# Fitting a nanobody to a helical site on a CRISPR-associated protein

How does a binder cover a surface where oily and charged side chains sit side by side? This site on a CRISPR-associated protein from Parabacteroides mixes methionine, leucine and isoleucine with acidic and basic residues, spread over helices and adjoining loops. Burying the oily groups is generally favourable, but burying a charge without a partner is costly.

Target sequence: MFINLSNHPSTNWSEKQLADARQYGDIVEYPFPDIPATEGEGYVASLSMEYAHEIIERYDPSEDVVHIMGEMCFSFALVRLLRKSGFVCVASTSERIVKEDRPGHKEVFFNFIRFRQYGFL

Starting nanobody: EVQLLESGGGEVQPGGSLRLSCAASGFTDDDPFMHWYRQAPGKQREWVSTIYEFDITLYAESVKGRFTISRDNAKNTLYLQMSSLRAEDTAVYYCARVIEGPEVYLVWGQGTLVTVKP

Folding the sequences together gives this model.
Amino acid sequence: MFINLSNHPSTNWSEKQLADARQYGDIVEYPFPDIPATEGEGYVASLSMEYAHEIIERYDPSEDVVHIMGEMCFSFALVRLLRKSGFVCVASTSERIVKEDRPGHKEVFFNFIRFRQYGFL
Amino acid sequence: EVQLLESGGGEVQPGGSLRLSCAASGFTDDDPFMHWYRQAPGKQREWVSTIYEFDITLYAESVKGRFTISRDNAKNTLYLQMSSLRAEDTAVYYCARVIEGPEVYLVWGQGTLVTVKP
Repeated sequence: MFINLSNHPSTNWSEKQLADARQYGDIVEYPFPDIPATEGEGYVASLSMEYAHEIIERYDPSEDVVHIMGEMCFSFALVRLLRKSGFVCVASTSERIVKEDRPGHKEVFFNFIRFRQYGFL
Repeated sequence: EVQLLESGGGEVQPGGSLRLSCAASGFTDDDPFMHWYRQAPGKQREWVSTIYEFDITLYAESVKGRFTISRDNAKNTLYLQMSSLRAEDTAVYYCARVIEGPEVYLVWGQGTLVTVKP
């Protein structure tokens, strides 16, 4: 399984992003939670533990990969917990392309490049 | 060389209790994260329990309230106290621990068989 835990559902992915994800396995949507700006560290810790618990129980670290992108504090906590449980965690990378189609008018596009593994050195 | 060695498996009647042990050796870090998994014949391996930092514990729903994970860091030993055992708990039980580096590497023991008689 390729578990899409992000704010960007795979229905909006490019053909390249879909193809690259499917090399890991079947894509499963796992909606990224709302992290209210008013909540503190205890909320983030508790919610990250809840998400880690469900993923660890439902998926296999030897076969399944978790794609995590969203609110930074929750994402960091969850990635730490999942990697400590043996899961490979990845994020998407993209290039920002700026095109000026007429003087003074710029359009910004984001183009998926690759999945990059969360890691330590 | 890192090793995990499970022990304490055996035969037990329904409603019985067993305590599993996992002796760890050769690890150069003090990583507090350790796990129990099990695999029943013909089934996929399933997660049972995890112990984290500060002895925070997580359990699979199927074992919650019946199993207790614990450890003795001075002995480098992980425990699983199993009680109210059921036929569905029959499996080979494995302990596991992560070795961290640029990639995540999960180390497994050889397993210990638990049989709950029908």

Nothing here is measured: all structures and outcomes come from a structure prediction model. Residues are numbered sequentially along each chain, not by an antibody scheme. Every mutation is in the binder, and each mutant is compared with the parent sequence, meaning the best design so far.

## The CDR2 backbone and the edge of CDR3

Problem: Determine whether mutating tyrosine 59 to serine retains, exceeds or falls short of the binding of the parent sequence.

Solution: It retains the predicted binding, and the parent sequence stands. Both residues hydrogen bond to target His53 through their backbone, which probably makes the ring dispensable. Binder Phe33 loses contact with target Arg80 at no evident cost.

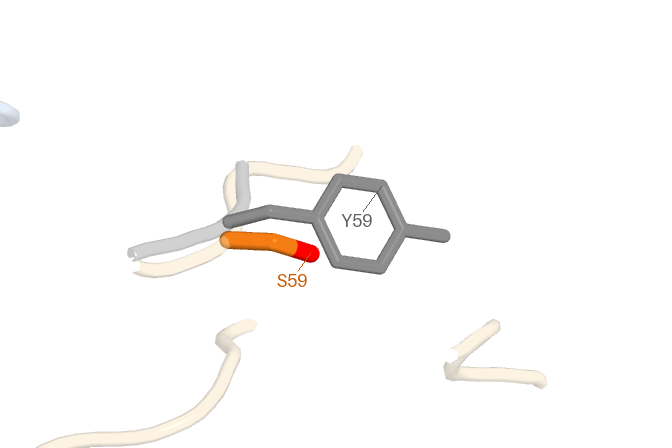
Tyrosine 59 to serine, with the old side chain gray and the new one orange; target residues are blue in close-ups, though none is near enough to appear here. Throughout, dashed lines are the polar contacts of just the one model drawn; the text goes by what most predictions agree on, which may be fewer bonds.

Problem: We need a binder at least as good as the parent sequence. Does leucine 106 to valine clear that bar?

Solution: Yes, it is predicted to match it, though it is not adopted. Leu106 grazes target Pro61, Ser85 and Gly86, while valine brushes only Gly86, so there seems little to lose. Binder Gly101 also gains a backbone hydrogen bond to target Arg83.

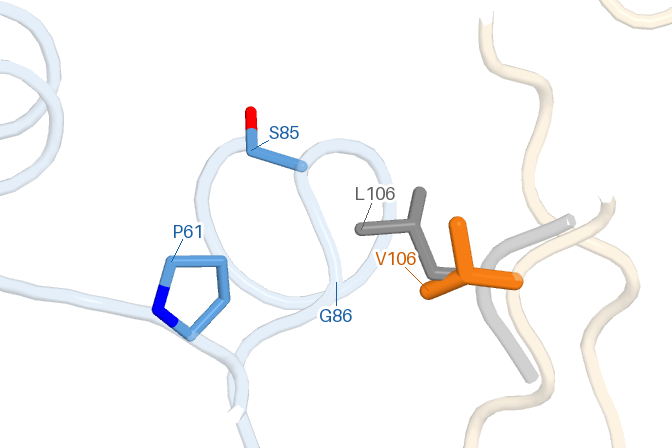
Leucine 106 to valine, beside target Pro61, Ser85 and Gly86.

## Along the target helices

Problem: Valine 98 to leucine: keep or toss?

Solution: Toss; predicted binding worsens. Val98 in CDR3 rests against target Lys84 and Ser85, and the mutant cannot be placed reliably. Leucine is also hydrophobic but reaches farther, which suggests that space is limited.

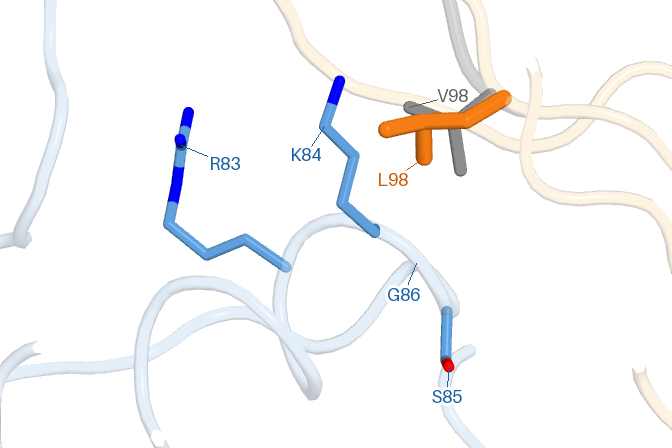
Valine 98 to leucine, with target Arg83 through Gly86.

Problem: Could you say whether leucine 58 to lysine is favourable for binding?

Solution: It is predicted to be strongly unfavourable. Leu58 in CDR2 lies against target Met49 and His53. The mutant has no dependable pose, but a charged amine plausibly makes a poor cover for that patch.

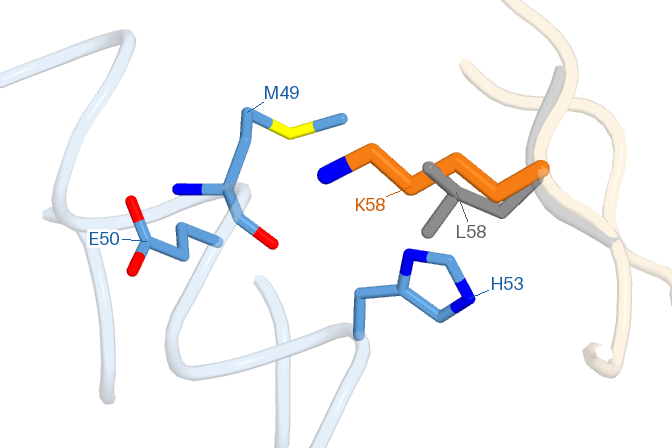
Leucine 58 to lysine, laid onto the earlier design's pose beside target Met49, Glu50 and His53.

Problem: How would binding shift on mutating leucine 106 to tyrosine?

Solution: It is expected to weaken sharply. Leucine only skims target Pro61, Ser85 and Gly86, and the tyrosine mutant's placement is uncertain. Since valine is tolerated, the likely trouble is a ring too large for the gap.

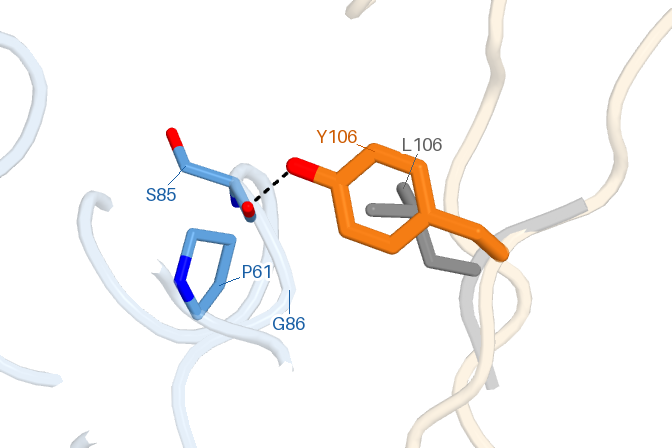
Leucine 106 to tyrosine, near target Pro61, Ser85 and Gly86.

Problem: Does the valine 98 to glutamate mutant outperform the parent sequence?

Solution: No, it underperforms in the prediction and yields no trustworthy pose. An acid might seem a natural partner for target Lys84, but fitting a longer, charged group where valine meets Lys84 and Ser85 may cost more than it returns.

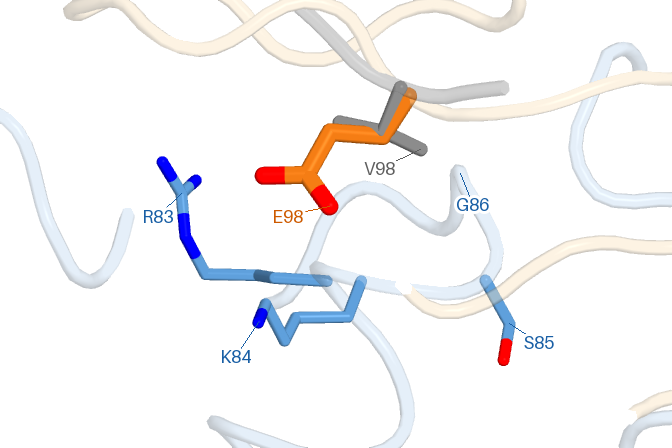
Valine 98 to glutamate, with target Arg83 through Gly86.

## Around the target's Arg83 and Lys84

Problem: Determine whether glutamate 100 to methionine retains, exceeds or falls short of the binding of the parent sequence.

Solution: It retains the computed binding, and Glu100 stays. Glutamate lies against target Lys84 and forms a salt bridge with it, whereas methionine leans on target Arg83. The new packing may offset the lost charge pair.

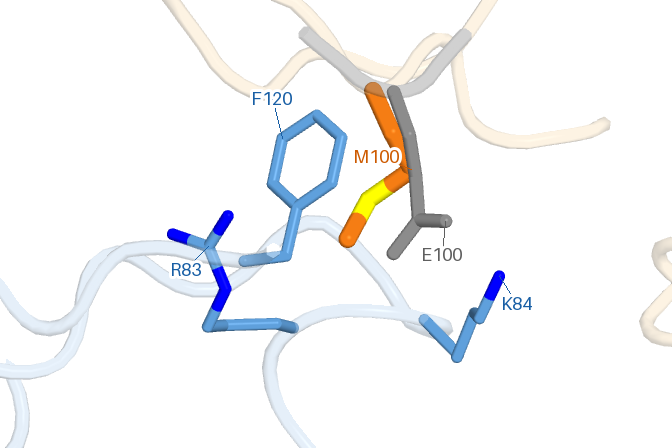
Glutamate 100 to methionine, near target Arg83, Lys84 and Phe120.

Problem: Is the phenylalanine 33 to leucine mutant at least as good as the parent sequence?

Solution: No, its predicted binding falls short. Phe33 in CDR1 spans target Arg80, Leu81 and Lys84. The mutant's geometry is unresolved, but leucine probably cannot cover those side chains as a broad, flat ring does.

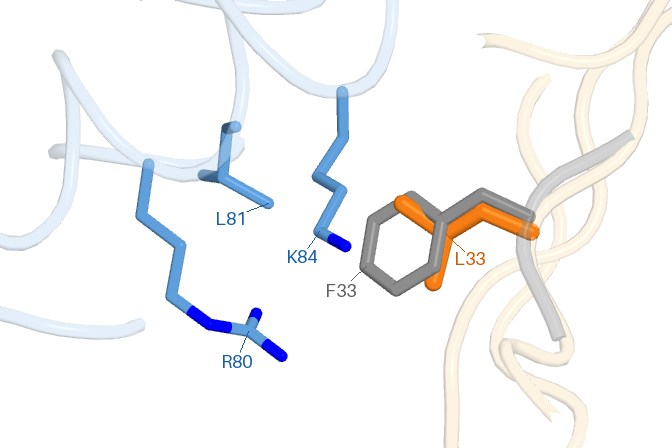
Phenylalanine 33 to leucine, facing target Arg80, Leu81 and Lys84.

Problem: Valine 98 to glycine together with valine 104 to isoleucine: keep or toss?

Solution: Either; modelled binding is about the same, so the parent sequence stands. Gly98 keeps only a faint touch on target Lys84, and binder Asp31 loses its packing and salt bridge there. Ile104 preserves valine's contacts with target Arg83 and Gly86. A neutral pair need not mean that each mutation is neutral.

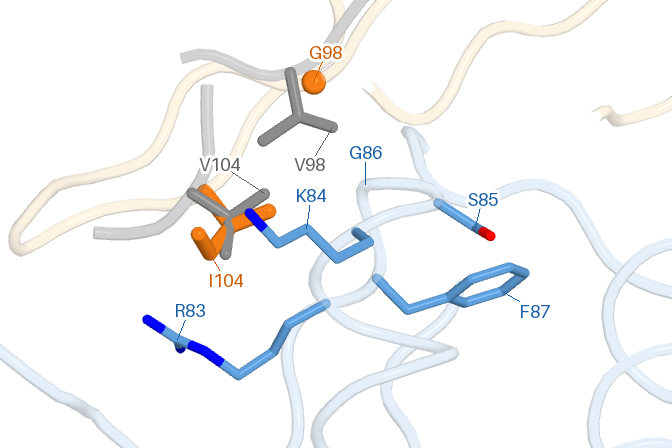
Valine 98 to glycine and valine 104 to isoleucine, with target Arg83 through Phe87.

Problem: Is aspartate 31 to asparagine, combined with isoleucine 56 to arginine, a favourable change?

Solution: No, the prediction is unfavourable. Asparagine removes the charge that pairs with target Lys84, while arginine adds one where binder Ile56 brushes target Met49. With no reliable pose and both mutations made at once, neither can be singled out.

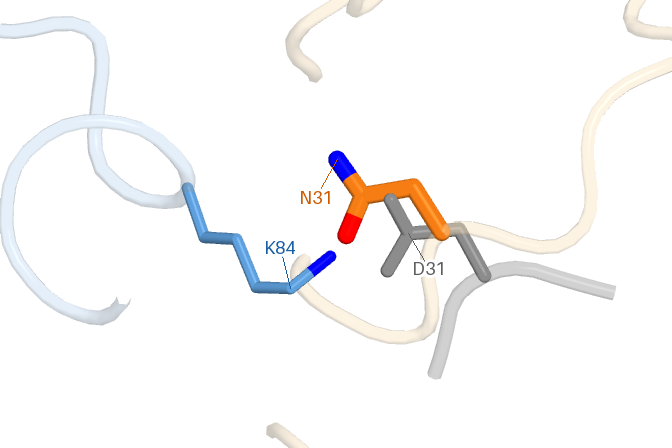
Aspartate 31 to asparagine, beside target Lys84.

Problem: How would binding shift with valine 98 to alanine plus glutamate 103 to arginine?

Solution: It is expected to strengthen, and this mutant becomes the parent sequence. Ala98 still meets target Lys84 but no longer Ser85, while residue 103 only grazes target Gln117 before and after. Relief of crowding at 98 is plausible, though this pair alone cannot assign credit.

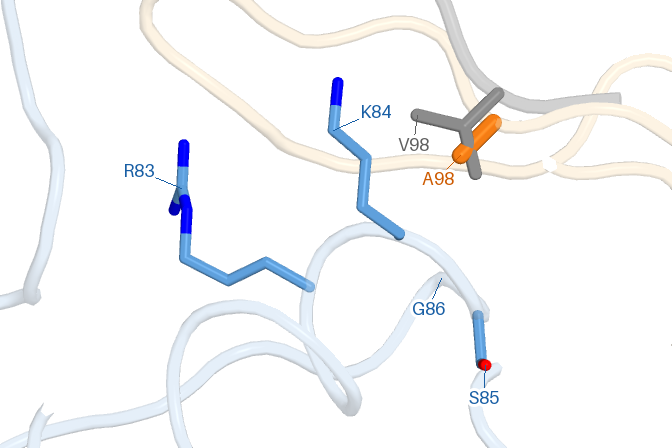
Valine 98 to alanine, with target Arg83 through Gly86.

Problem: Does returning arginine 103 to glutamate outperform the new parent sequence?

Solution: Yes, it outperforms in the prediction and is carried forward. Glu103 makes no lasting target contact in place of arginine's light touch on Gln117, but binder Glu100 gains packing against target Arg83, so the benefit may be indirect. Ala98 is now the only difference from the start, which isolates it as beneficial.

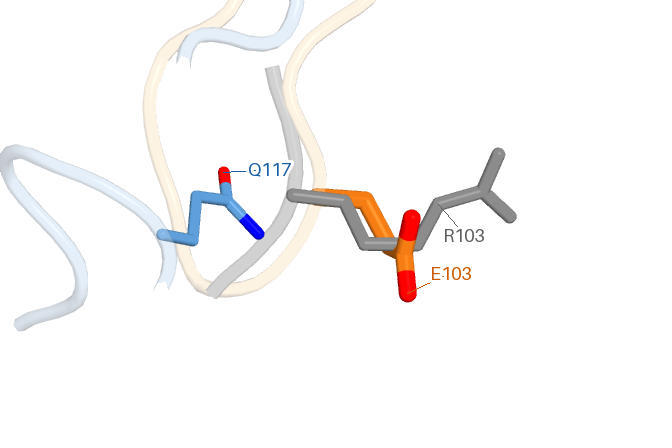
Arginine 103 to glutamate, near target Gln117.

Problem: Determine whether alanine 98 to glycine retains, exceeds or falls short of the binding of the parent sequence.

Solution: It is predicted to fall short. Glycine hardly reaches target Lys84, and binder Glu100 loses its packing against target Arg83, although binder Leu106 gains contact with target Ser85. Alanine's methyl group seems just enough to touch without crowding, and glycine may also loosen the loop.

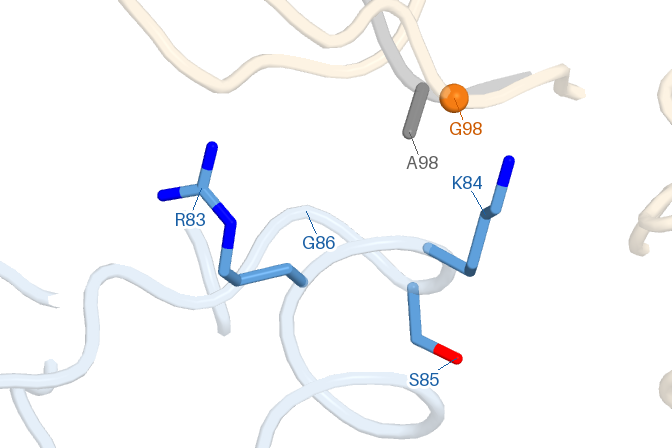
Alanine 98 to glycine, with target Arg83 through Gly86.

## The CDR2 and CDR3 flanks

Problem: The parent sequence sets the bar. Does leucine 58 to asparagine clear it?

Solution: No, computed binding falls far short. Asparagine touches target His53 and hydrogen bonds to it, but gives up target Met49. Binder Tyr59 loses its backbone bond to His53, and binder Glu100 and Pro102 lose packing against target Arg83 and Phe120, respectively. As with lysine, a polar group appears a poor substitute for leucine.

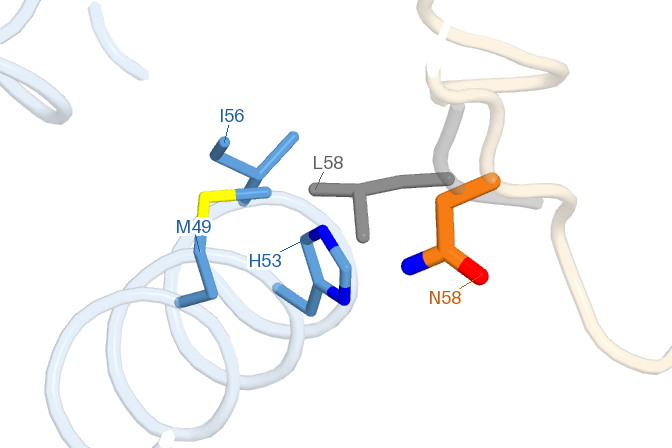
Leucine 58 to asparagine, facing target Met49, His53 and Ile56.

Problem: Valine 104 to isoleucine on its own: keep or toss?

Solution: Toss; modelled binding worsens. The side chain keeps target Arg83 but trades Gly86 for Val88, and binder Glu100 stops packing against target Arg83 and Lys84. The extra carbon may displace CDR3, a cost perhaps absorbed or masked in the earlier pairing with Gly98.

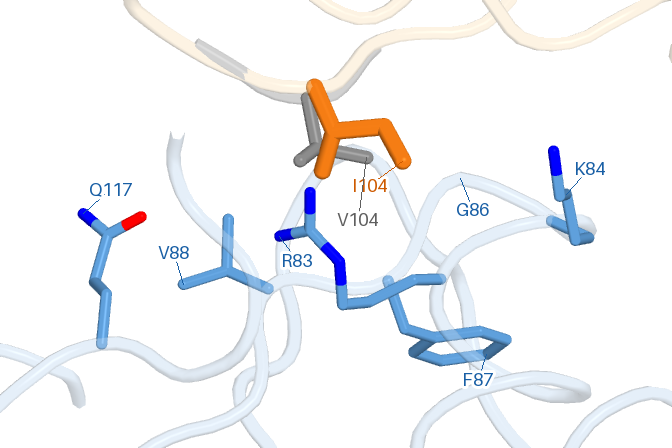
Valine 104 to isoleucine, with target residues including Arg83, Gly86 and Val88.

Problem: Could you say whether tyrosine 52 to leucine is favourable?

Solution: It is predicted to be favourable, and this mutant becomes the parent sequence. Leucine keeps tyrosine's contact with target Met49 but loses Leu81, and binder Pro102 leaves target Phe120. These losses do not explain the gain, though a compact nonpolar side chain may simply sit more comfortably here.

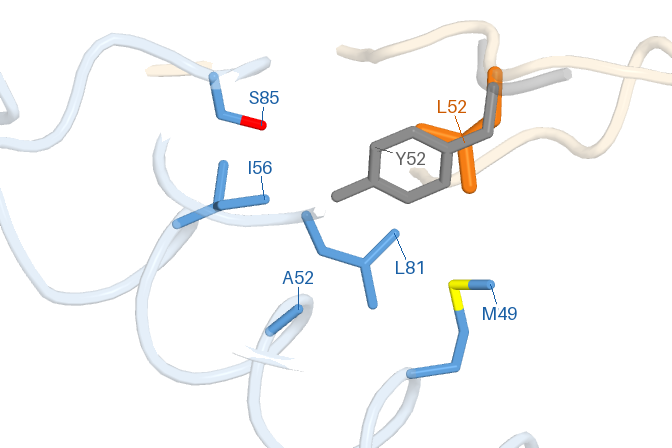
Tyrosine 52 to leucine, with target residues including Met49, Leu81 and Ser85.

Problem: How would binding shift with aspartate 31 to glutamine plus valine 104 to asparagine?

Solution: It is expected to shift little, and neither mutation is kept. Residue 31 gives up what is now only a slight touch on target Lys84. Asn104 loses target Gly86 but stays against Arg83 and Phe87, hydrogen bonding to both backbones and to the arginine side chain. Binder Pro102 regains target Phe120, while binder Glu100 loses packing against target Lys84. Gains and losses may cancel.

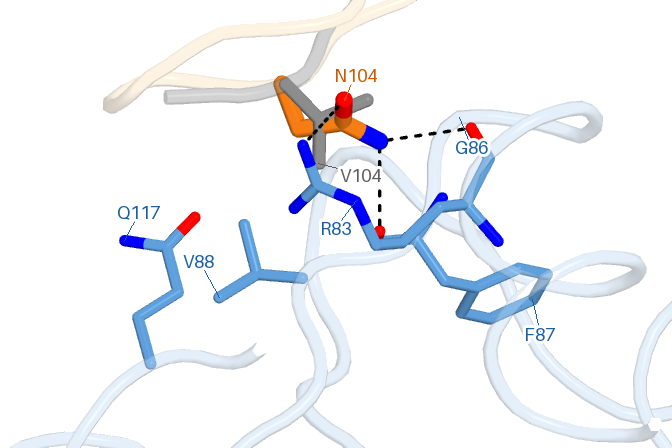
Valine 104 to asparagine, with target residues including Arg83, Gly86 and Phe87.

Problem: Does the valine 104 to tryptophan mutant outperform the parent sequence?

Solution: No, it is predicted to underperform by a wide margin. Valine fits against target Arg83, Gly86 and Phe87, whereas tryptophan lies on Arg83 and Lys84, and binder Glu100 loses its packing on that lysine. The indole is probably too bulky for valine's niche.

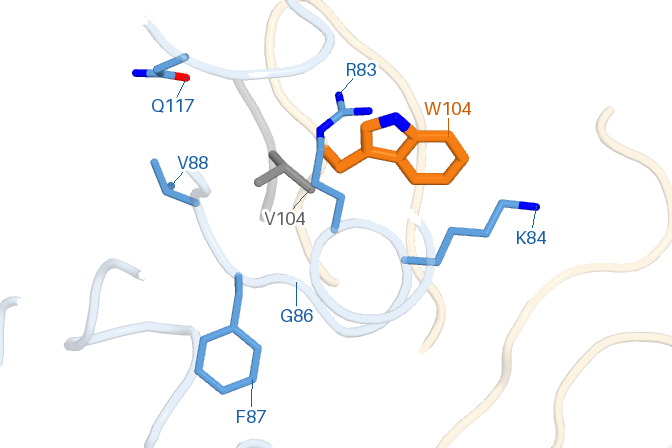
Valine 104 to tryptophan, with target residues including Arg83, Lys84, Gly86 and Phe87.

Problem: Determine whether leucine 58 to arginine with glutamate 100 to lysine retains, exceeds or falls short of the binding of the parent sequence.

Solution: It falls far short in the prediction, with no credible pose. Arginine replaces a leucine resting on target His53, and lysine reverses a charge that forms salt bridges with target Arg83 and Lys84. Repulsion is plausible, but other polar residues at 58 are very damaging alone, so the blame cannot be divided.

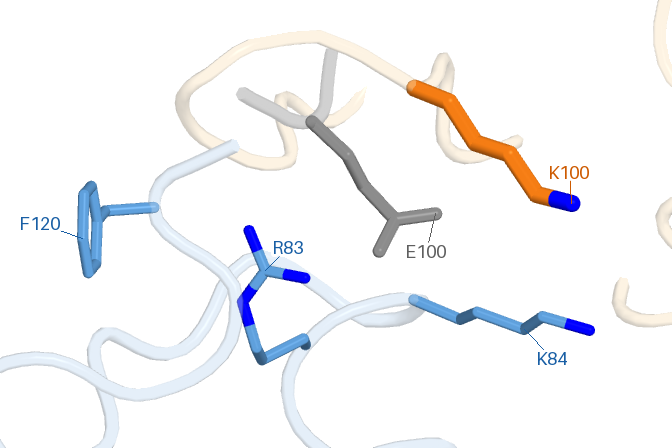
Glutamate 100 to lysine, near target Arg83, Lys84 and Phe120.

## The whole interface

Best design: EVQLLESGGGEVQPGGSLRLSCAASGFTDDDPFMHWYRQAPGKQREWVSTILEFDITLYAESVKGRFTISRDNAKNTLYLQMSSLRAEDTAVYYCARAIEGPEVYLVWGQGTLVTVKP

This design carries tyrosine 52 to leucine and valine 98 to alanine. Its predicted binding is far better than that of the start, and its interface is modelled with moderate confidence.

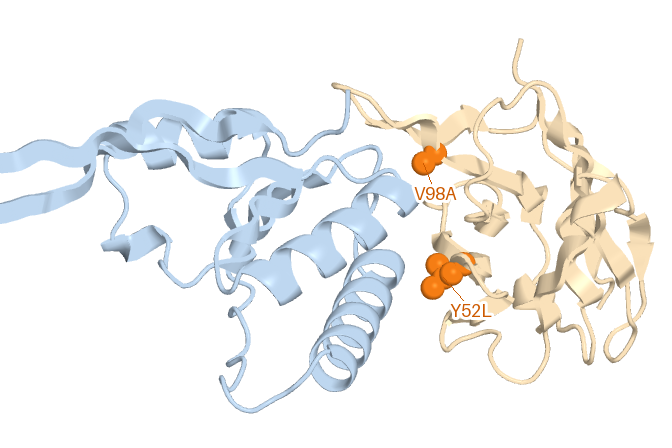
The final complex, with the target pale blue, the binder pale orange and the changed side chains, Leu52 and Ala98, as orange spheres.

What does this target want? Over its Met49 and His53, the predictions favour leucines at binder positions 52 and 58. Against its Leu81 and Lys84 they favour the aromatic ring of binder Phe33, with a small alanine at 98 also touching that lysine. Binder Glu100 pairs with target Arg83 and Lys84, although methionine does about as well in the starting design. Beside target Gly86, modest size is preferred: valine at binder position 104, and leucine or valine at 106.

Other binder contacts go untested: His35 with target Lys84 and Ser85, Arg45 with target Ser62, Trp47 with target His53, Ile56 and Glu57, and Glu53 with target Arg80. Binder Tyr59, Glu61, Gly101 and Pro102 add backbone hydrogen bonds.

Above all, the predictions argue against polar or positively charged residues at binder position 58 and large rings at 104 or 106. They also disfavour leucine at 33, isoleucine at 104 alongside Ala98, and either a longer side chain or none at all at 98.